A lone tryptophan, the only one in the chain, marks the largely helical site that a nanobody contacts on this target, a DUF3572 domain-containing protein from Alphaproteobacteria. All structures and outcomes here are computed rather than measured, with each swap judged by how favorable its predicted interface looks.

Target: MNSEYPISEADESMALRLIGWVVADSVRADRMLALTGLDPASLRAGLADSALLGALMDFVISHEPDLIACARDLAVEPAALVAARARIGR

Starting nanobody: DVQLQASGGGSVQAGGSLRLSCVASQNISSIYAMGWYRQVPGSQRERVALILRVGPSYAGSVEGRFTISRDNAKNSIYLQMNNLKPEDSAVYYCRAEDNGGYWGQGTQVTVSS

Numbering runs sequentially along each chain, without an antibody scheme. The binder's CDR1 lies near target Trp21, CDR2 reaches Val23, Arg44 and Leu47, and CDR3 meets Ser13 and Arg17. Each variant is built on and compared with the reference, the best design so far.

Q: What does Tyr32Phe do in CDR1?

A: It is predicted to weaken binding sharply. Binder Phe32 rests against target Gly20, Trp21, Ala24 and Leu74 just as tyrosine does. Only a hydroxyl is gone, and the contacts do not reveal why it matters.

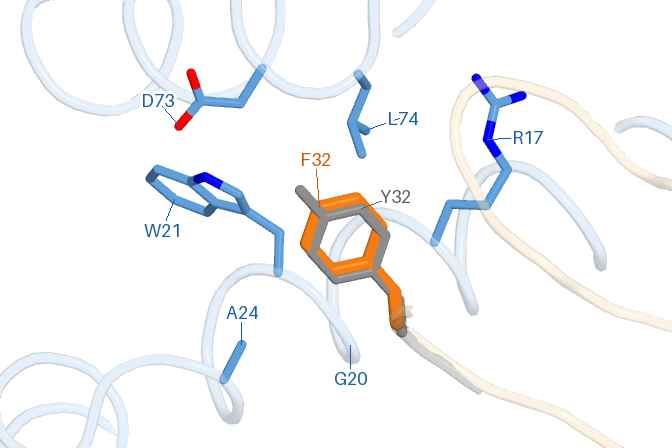
Tyr32Phe near target Gly20, Trp21, Ala24 and Leu74, with the old side chain gray, the new one orange and target residues blue. Only one of the repeated predictions is pictured each time, with dashes for its possible hydrogen bonds; some don't hold up in repeat predictions, and the text doesn't count them.

Q: How does Leu52Arg fare in CDR2?

A: Computed binding goes down steeply, and the variant cannot be placed reliably. Binder Leu52 sits against target Ile19, Val23 and Leu47, a nonpolar patch that probably suits a long, charged side chain poorly.

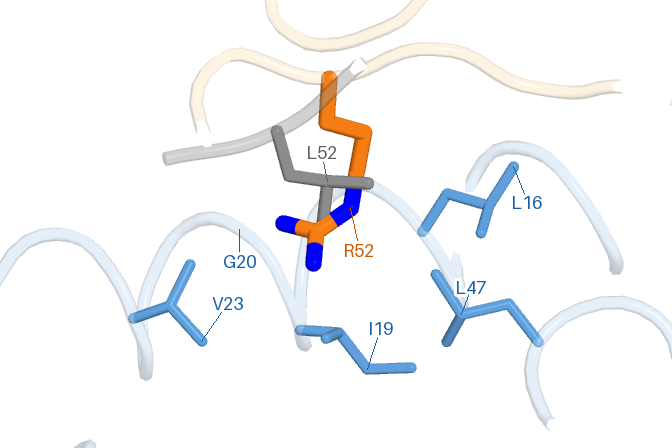
Leu52Arg with target Ile19, Val23 and Leu47.

Q: What follows from Gly100Leu in CDR3?

A: Predicted binding is greatly reduced. Binder Gly100 only grazes target Arg17, whereas leucine reaches Ala10. Binder Arg95 loses its salt bridge to target Glu9, and binder Asp98 its backbone hydrogen bond to target Arg17, suggesting that the added bulk displaces the loop.

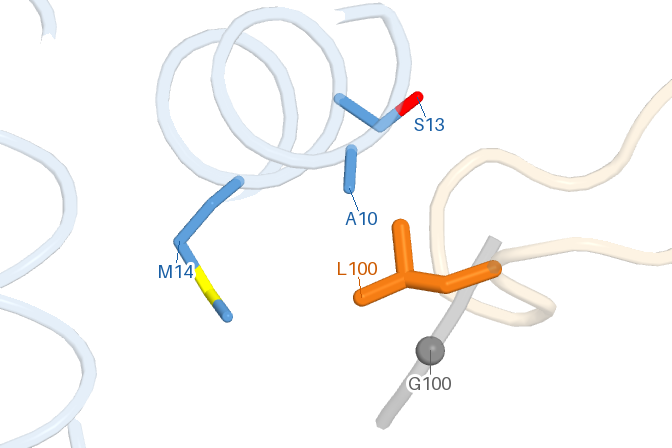
Gly100Leu near target Ala10, Ser13 and Met14, with the old binder laid onto the new pose.

Q: And Arg53Leu in CDR2?

A: This swap is predicted to impair binding severely. Binder Arg53 lies against target Val23 and Ala24, but leucine keeps only Ala24, and two CDR3 hydrogen bonds disappear. This position may prefer a flexible chain with a polar tip.

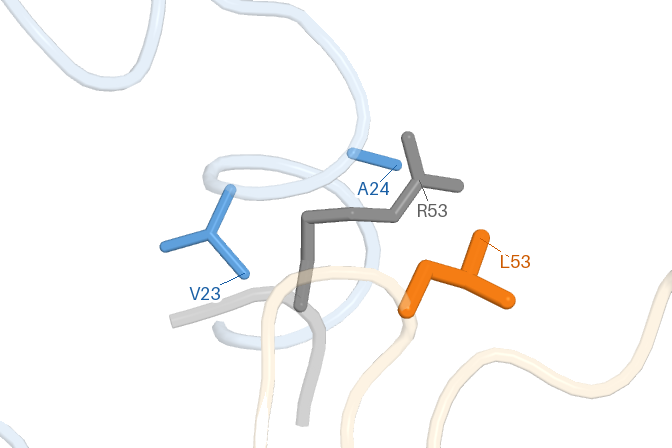
Arg53Leu beside target Val23 and Ala24.

Q: What comes of Leu50Met, also in CDR2?

A: Predicted binding is essentially unchanged, so the reference stays. Either side chain covers target Leu16, as expected of similarly sized hydrophobic residues. A new hydrogen bond from binder Tyr37 to target Glu12 brings no clear benefit.

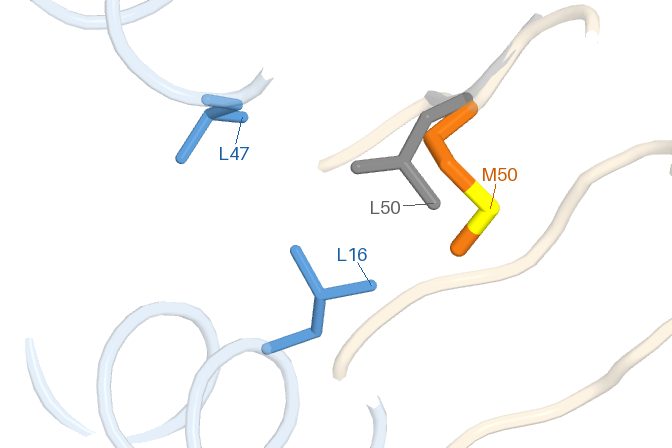
Leu50Met with target Leu16 and Leu47.

Q: What happens with Tyr32Asp?

A: It is predicted to destabilize the complex greatly. Binder Asp32 touches only target Gly20, giving up the ring's contacts with Trp21, Ala24 and Leu74. A short carboxylate is probably a poor cover for this nonpolar surface.

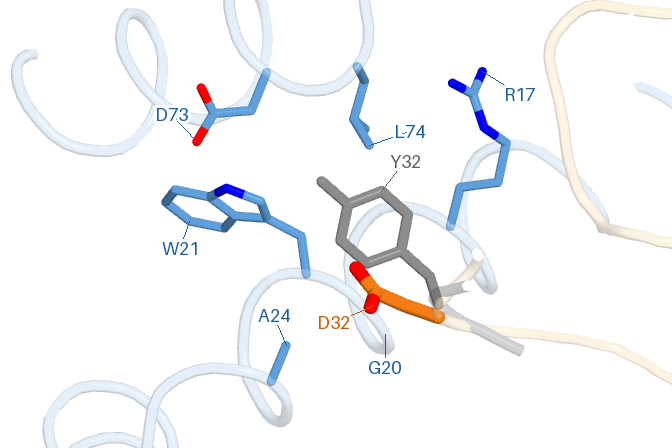
Tyr32Asp near target Gly20, Trp21, Ala24 and Leu74.

Q: What is the effect of Gly55Lys in CDR2?

A: Computed binding falls a long way, and no dependable pose emerges. Binder Gly55 just brushes target Arg44. Lysine brings like charge near that arginine, and the loop may also need glycine's small size or backbone freedom.

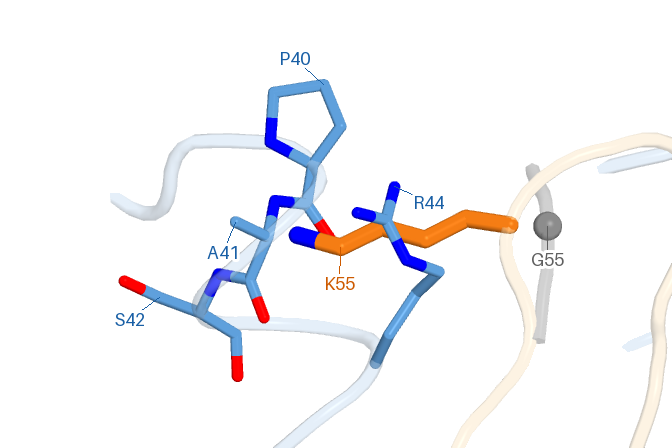
Gly55Lys near target Pro40 and Arg44, with the variant laid onto the earlier design's pose.

Q: How do Tyr32Thr + Ser57Trp work together?

A: The pair is predicted to weaken binding drastically, leaving the pose uncertain. It removes the binder's ring from target Trp21 and puts a bulky indole where binder Ser57 hydrogen-bonds to the backbone of target Arg44. Either swap could be responsible.

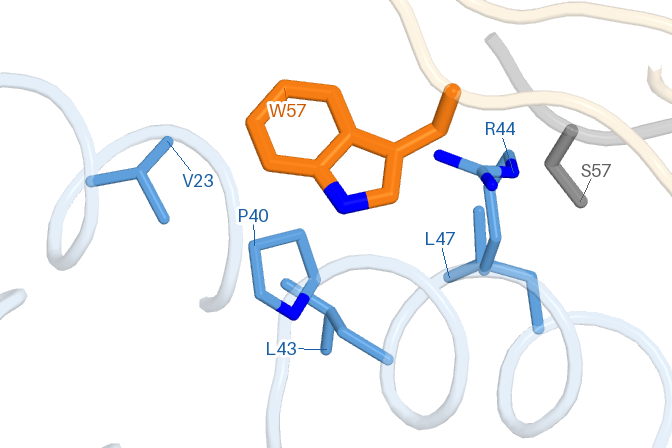
Ser57Trp with target Leu43, Arg44 and Leu47.

Q: Where does Asp98Glu in CDR3 lead?

A: Predicted binding is reduced. Binder Asp98 makes a backbone hydrogen bond to target Arg17, while glutamate merely leans on that residue. Binder Asn99 loses its own bond to target Arg17, so the extra methylene may shift the loop.

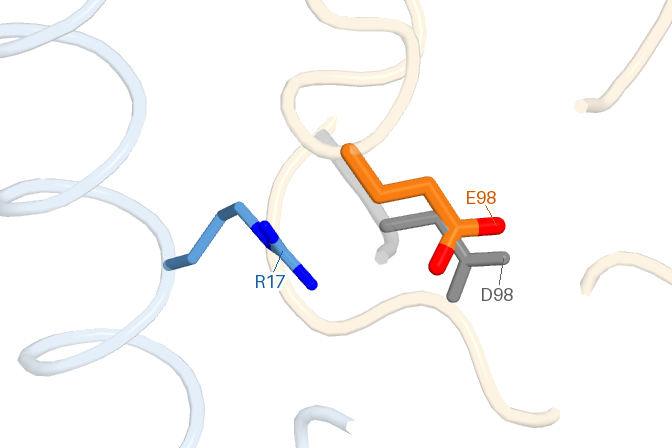
Asp98Glu and target Arg17, with the old binder laid onto the new pose.

Q: What about Asn99Arg, next along the loop?

A: It is predicted to strengthen binding, and this variant becomes the reference. Binder Arg99 keeps asparagine's backbone hydrogen bond to target Arg17 and extends to Ala75, while binder Glu97 gains a salt bridge with target Arg17. These gains apparently outweigh the loss of binder Asp98's backbone bond and of two polar links to target Glu9.

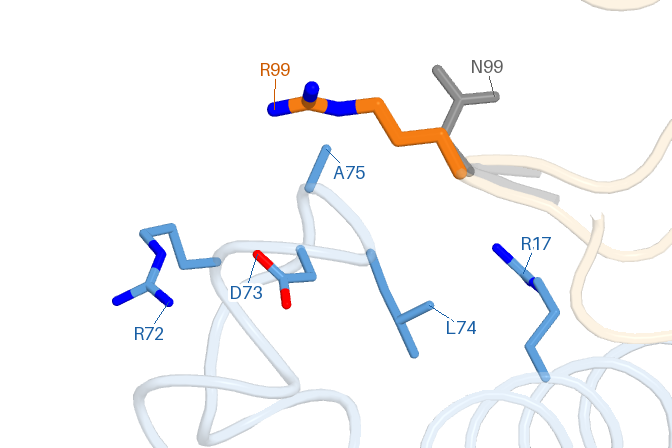
Asn99Arg with target Arg17, Asp73, Leu74 and Ala75.

Q: With Arg99 in place, what does Arg53Glu do?

A: Computed binding holds about level, and the swap is not kept. Binder Glu53 retains the contacts with target Val23 and Ala24, though not the hydrogen bond that arginine makes to Ala24's backbone in this reference. The sign of the charge seems to matter little.

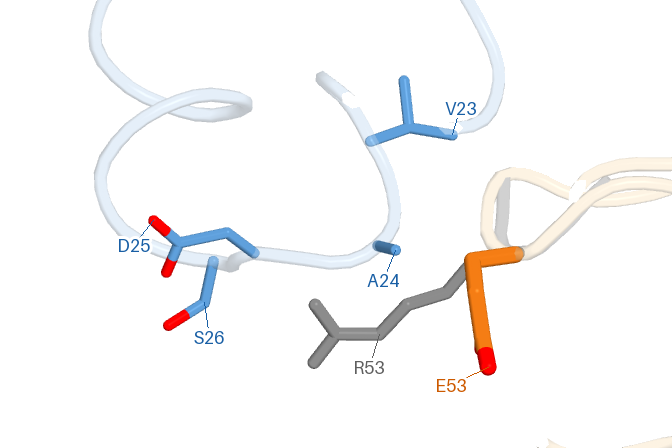
Arg53Glu beside target Val23 and Ala24.

Q: How does Gly55Asp turn out?

A: It is predicted to impair binding heavily. Binder Asp55 presses on target Arg44, which glycine only skims, but forms no salt bridge, and binder Arg53 and Val54 both leave target Val23. With either charge faring badly, the loop probably depends on glycine itself.

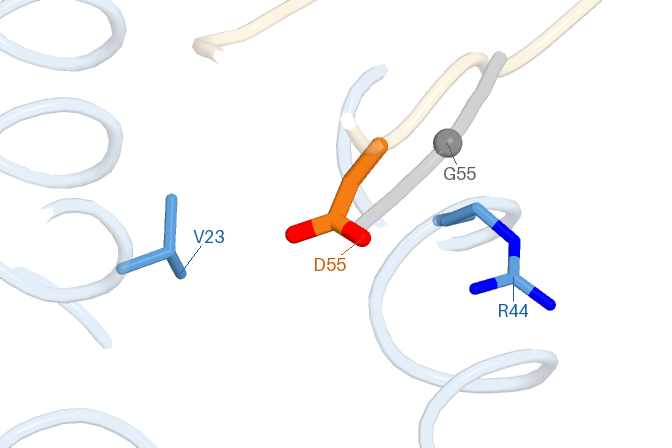
Gly55Asp with target Val23 and Arg44.

Q: What results from Leu52Phe + Glu97Ser?

A: Predicted binding is far lower, with no trustworthy placement. A ring may crowd binder Leu52's patch on the target, and serine cannot reproduce binder Glu97's salt bridge with target Arg17. The two effects cannot be separated.

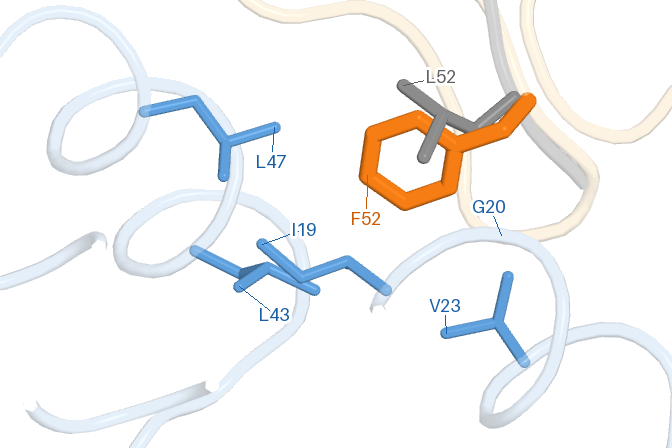
Leu52Phe near target Ile19, Val23 and Leu47.

Q: And from Val54Asp + Arg99Lys?

A: Together they are predicted to destabilize the complex severely, and its geometry is unresolved. Aspartate puts charge where binder Val54 meets target Val23, Leu43 and Arg44, while lysine drops the guanidinium of binder Arg99. Neither can be singled out.

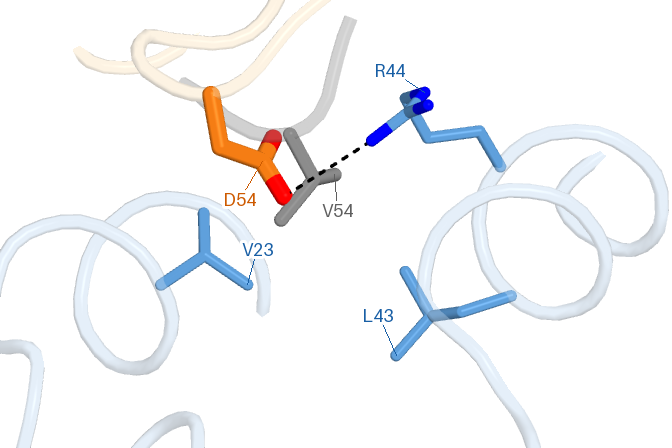
Val54Asp with target Val23, Leu43 and Arg44.

Q: What does Arg99Ile do by itself?

A: Computed binding goes down sharply. Binder Arg99 contacts target Arg17 and Ala75, whereas isoleucine finds no lasting partner, and binder Glu97 loses its salt bridge. A short, branched, nonpolar residue seems unable to hold the loop against the target.

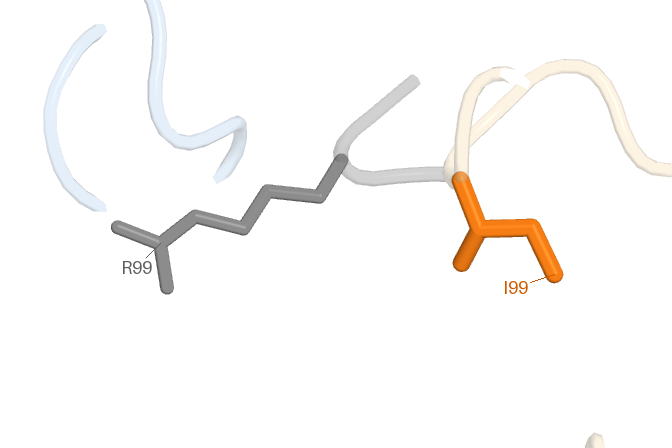
Arg99Ile with the old binder laid onto the new pose and no target residue close enough to draw.

Q: How does Arg53Glu + Asp98Tyr compare?

A: The pair is predicted to improve binding, and both swaps enter the reference. Binder Glu53 again rests on target Val23 and Ala24. Since that swap alone makes little difference, the gain probably comes from binder Tyr98 or from the combination. Like the aspartate it replaces, Tyr98 hardly reaches target Arg17 and Leu74, so the contacts leave the gain unexplained.

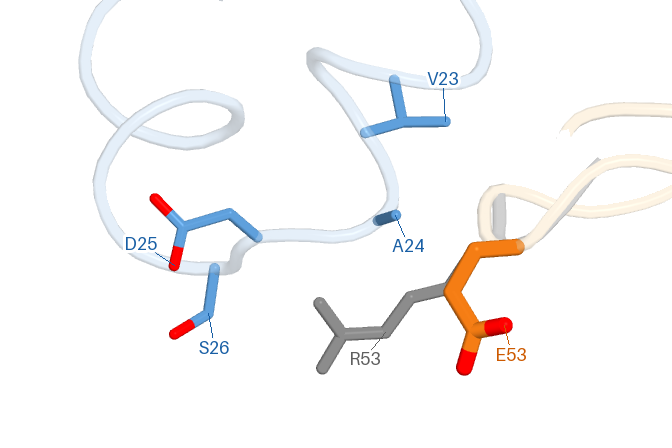
Arg53Glu with target Val23 and Ala24.

Q: On this background, what does Leu52Tyr do?

A: Predicted binding is much reduced. Binder Tyr52 keeps target Val23 and Leu47 but trades Ile19 for Gly20. Binder Glu53 loses both its contacts, and binder Pro56 its backbone hydrogen bond to target Arg44, as though the larger ring pries CDR2 away.

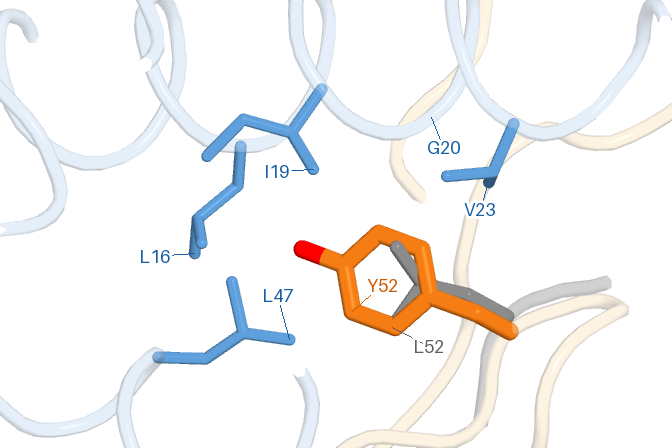
Leu52Tyr among target Ile19, Gly20, Val23 and Leu47.

Q: What is the outcome of Tyr32Asn + Gly55Lys?

A: This pair is predicted to weaken binding greatly, without a credible pose. Asparagine removes the binder's ring from target Gly20, Trp21 and Leu74. Gly55Lys alone is very damaging in the starting design, so asparagine's share is unknown.

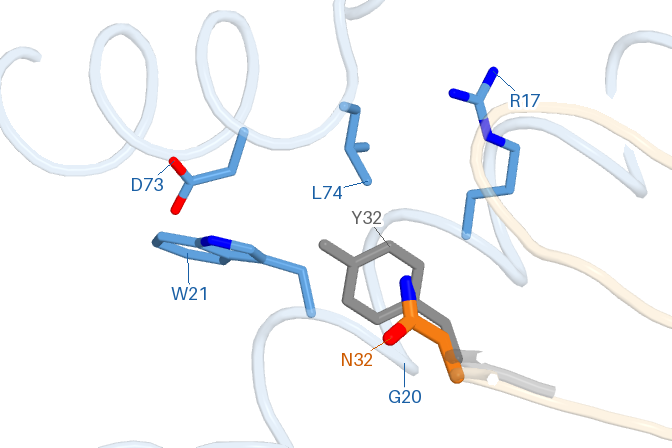
Tyr32Asn near target Gly20, Trp21 and Leu74.

Q: What do Pro56Ala + Gly101Ser produce?

A: Computed binding goes down. Binder Ala56 lacks proline's backbone hydrogen bond to target Arg44. Binder Ser101 hydrogen-bonds to target Ser13, which glycine scarcely touches, but binder Arg95 loses its bond to that same serine. A looser CDR2 or this exchange of partners could explain the drop.

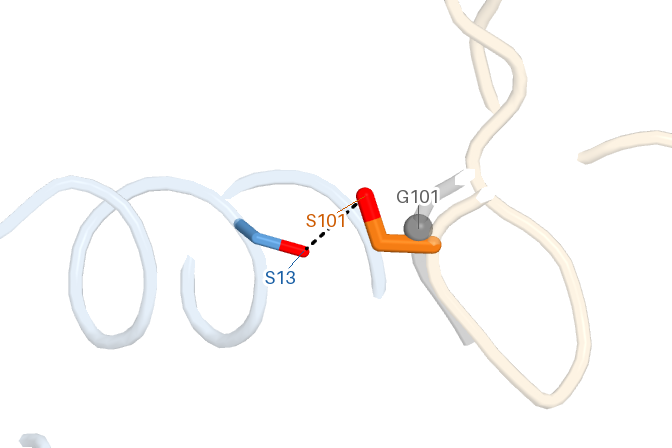
Gly101Ser beside target Ser13.

The best design overall carries Arg53Glu + Asp98Tyr + Asn99Arg. Its predicted binding is improved over the start, and its interface is modelled with confidence.

Final nanobody: DVQLQASGGGSVQAGGSLRLSCVASQNISSIYAMGWYRQVPGSQRERVALILEVGPSYAGSVEGRFTISRDNAKNSIYLQMNNLKPEDSAVYYCRAEYRGGYWGQGTQVTVSS

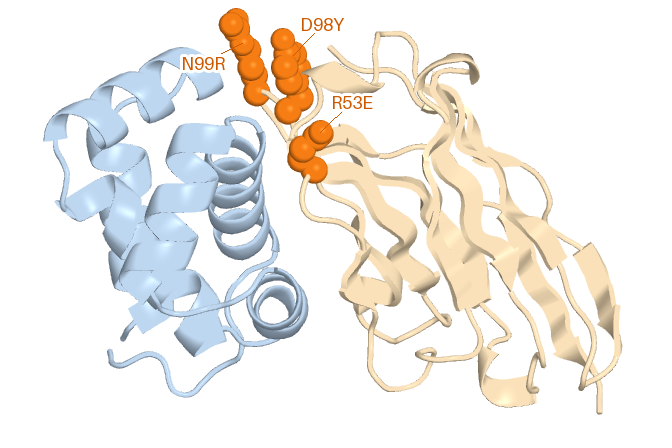
The whole final complex, with the target pale blue, the binder pale orange and side chains that differ from the start as orange spheres.

For this target, the predictions favor a snug nonpolar center bordered by polar contacts. Binder position 32 wants tyrosine against target Trp21, and position 52 wants leucine on target Ile19, Val23 and Leu47. Position 50 accepts leucine or methionine over target Leu16, and position 53 accepts arginine or glutamate. The binder's Val54, Gly55, Pro56 and Ser57 follow target Arg44 with three hydrogen bonds and are best retained, although only Gly55 is tested alone.

At the polar edge, the modelled interface pairs binder Arg47 with target Glu12, binder Arg95 with target Ser13, and binder Glu97 with target Ser13 and Arg17. Arginine is favored at binder position 99, where in the final design it reaches target Arg17, Leu74, Ala75 and the backbone of Asp73. Tyrosine is favored at binder position 98, at least alongside Glu53.

On the binder, the predictions argue against replacing Tyr32 even with phenylalanine, putting charge or a ring at 52, using leucine at 53, glutamate at 98 or isoleucine at 99, and adding bulk at Gly55 or Gly100.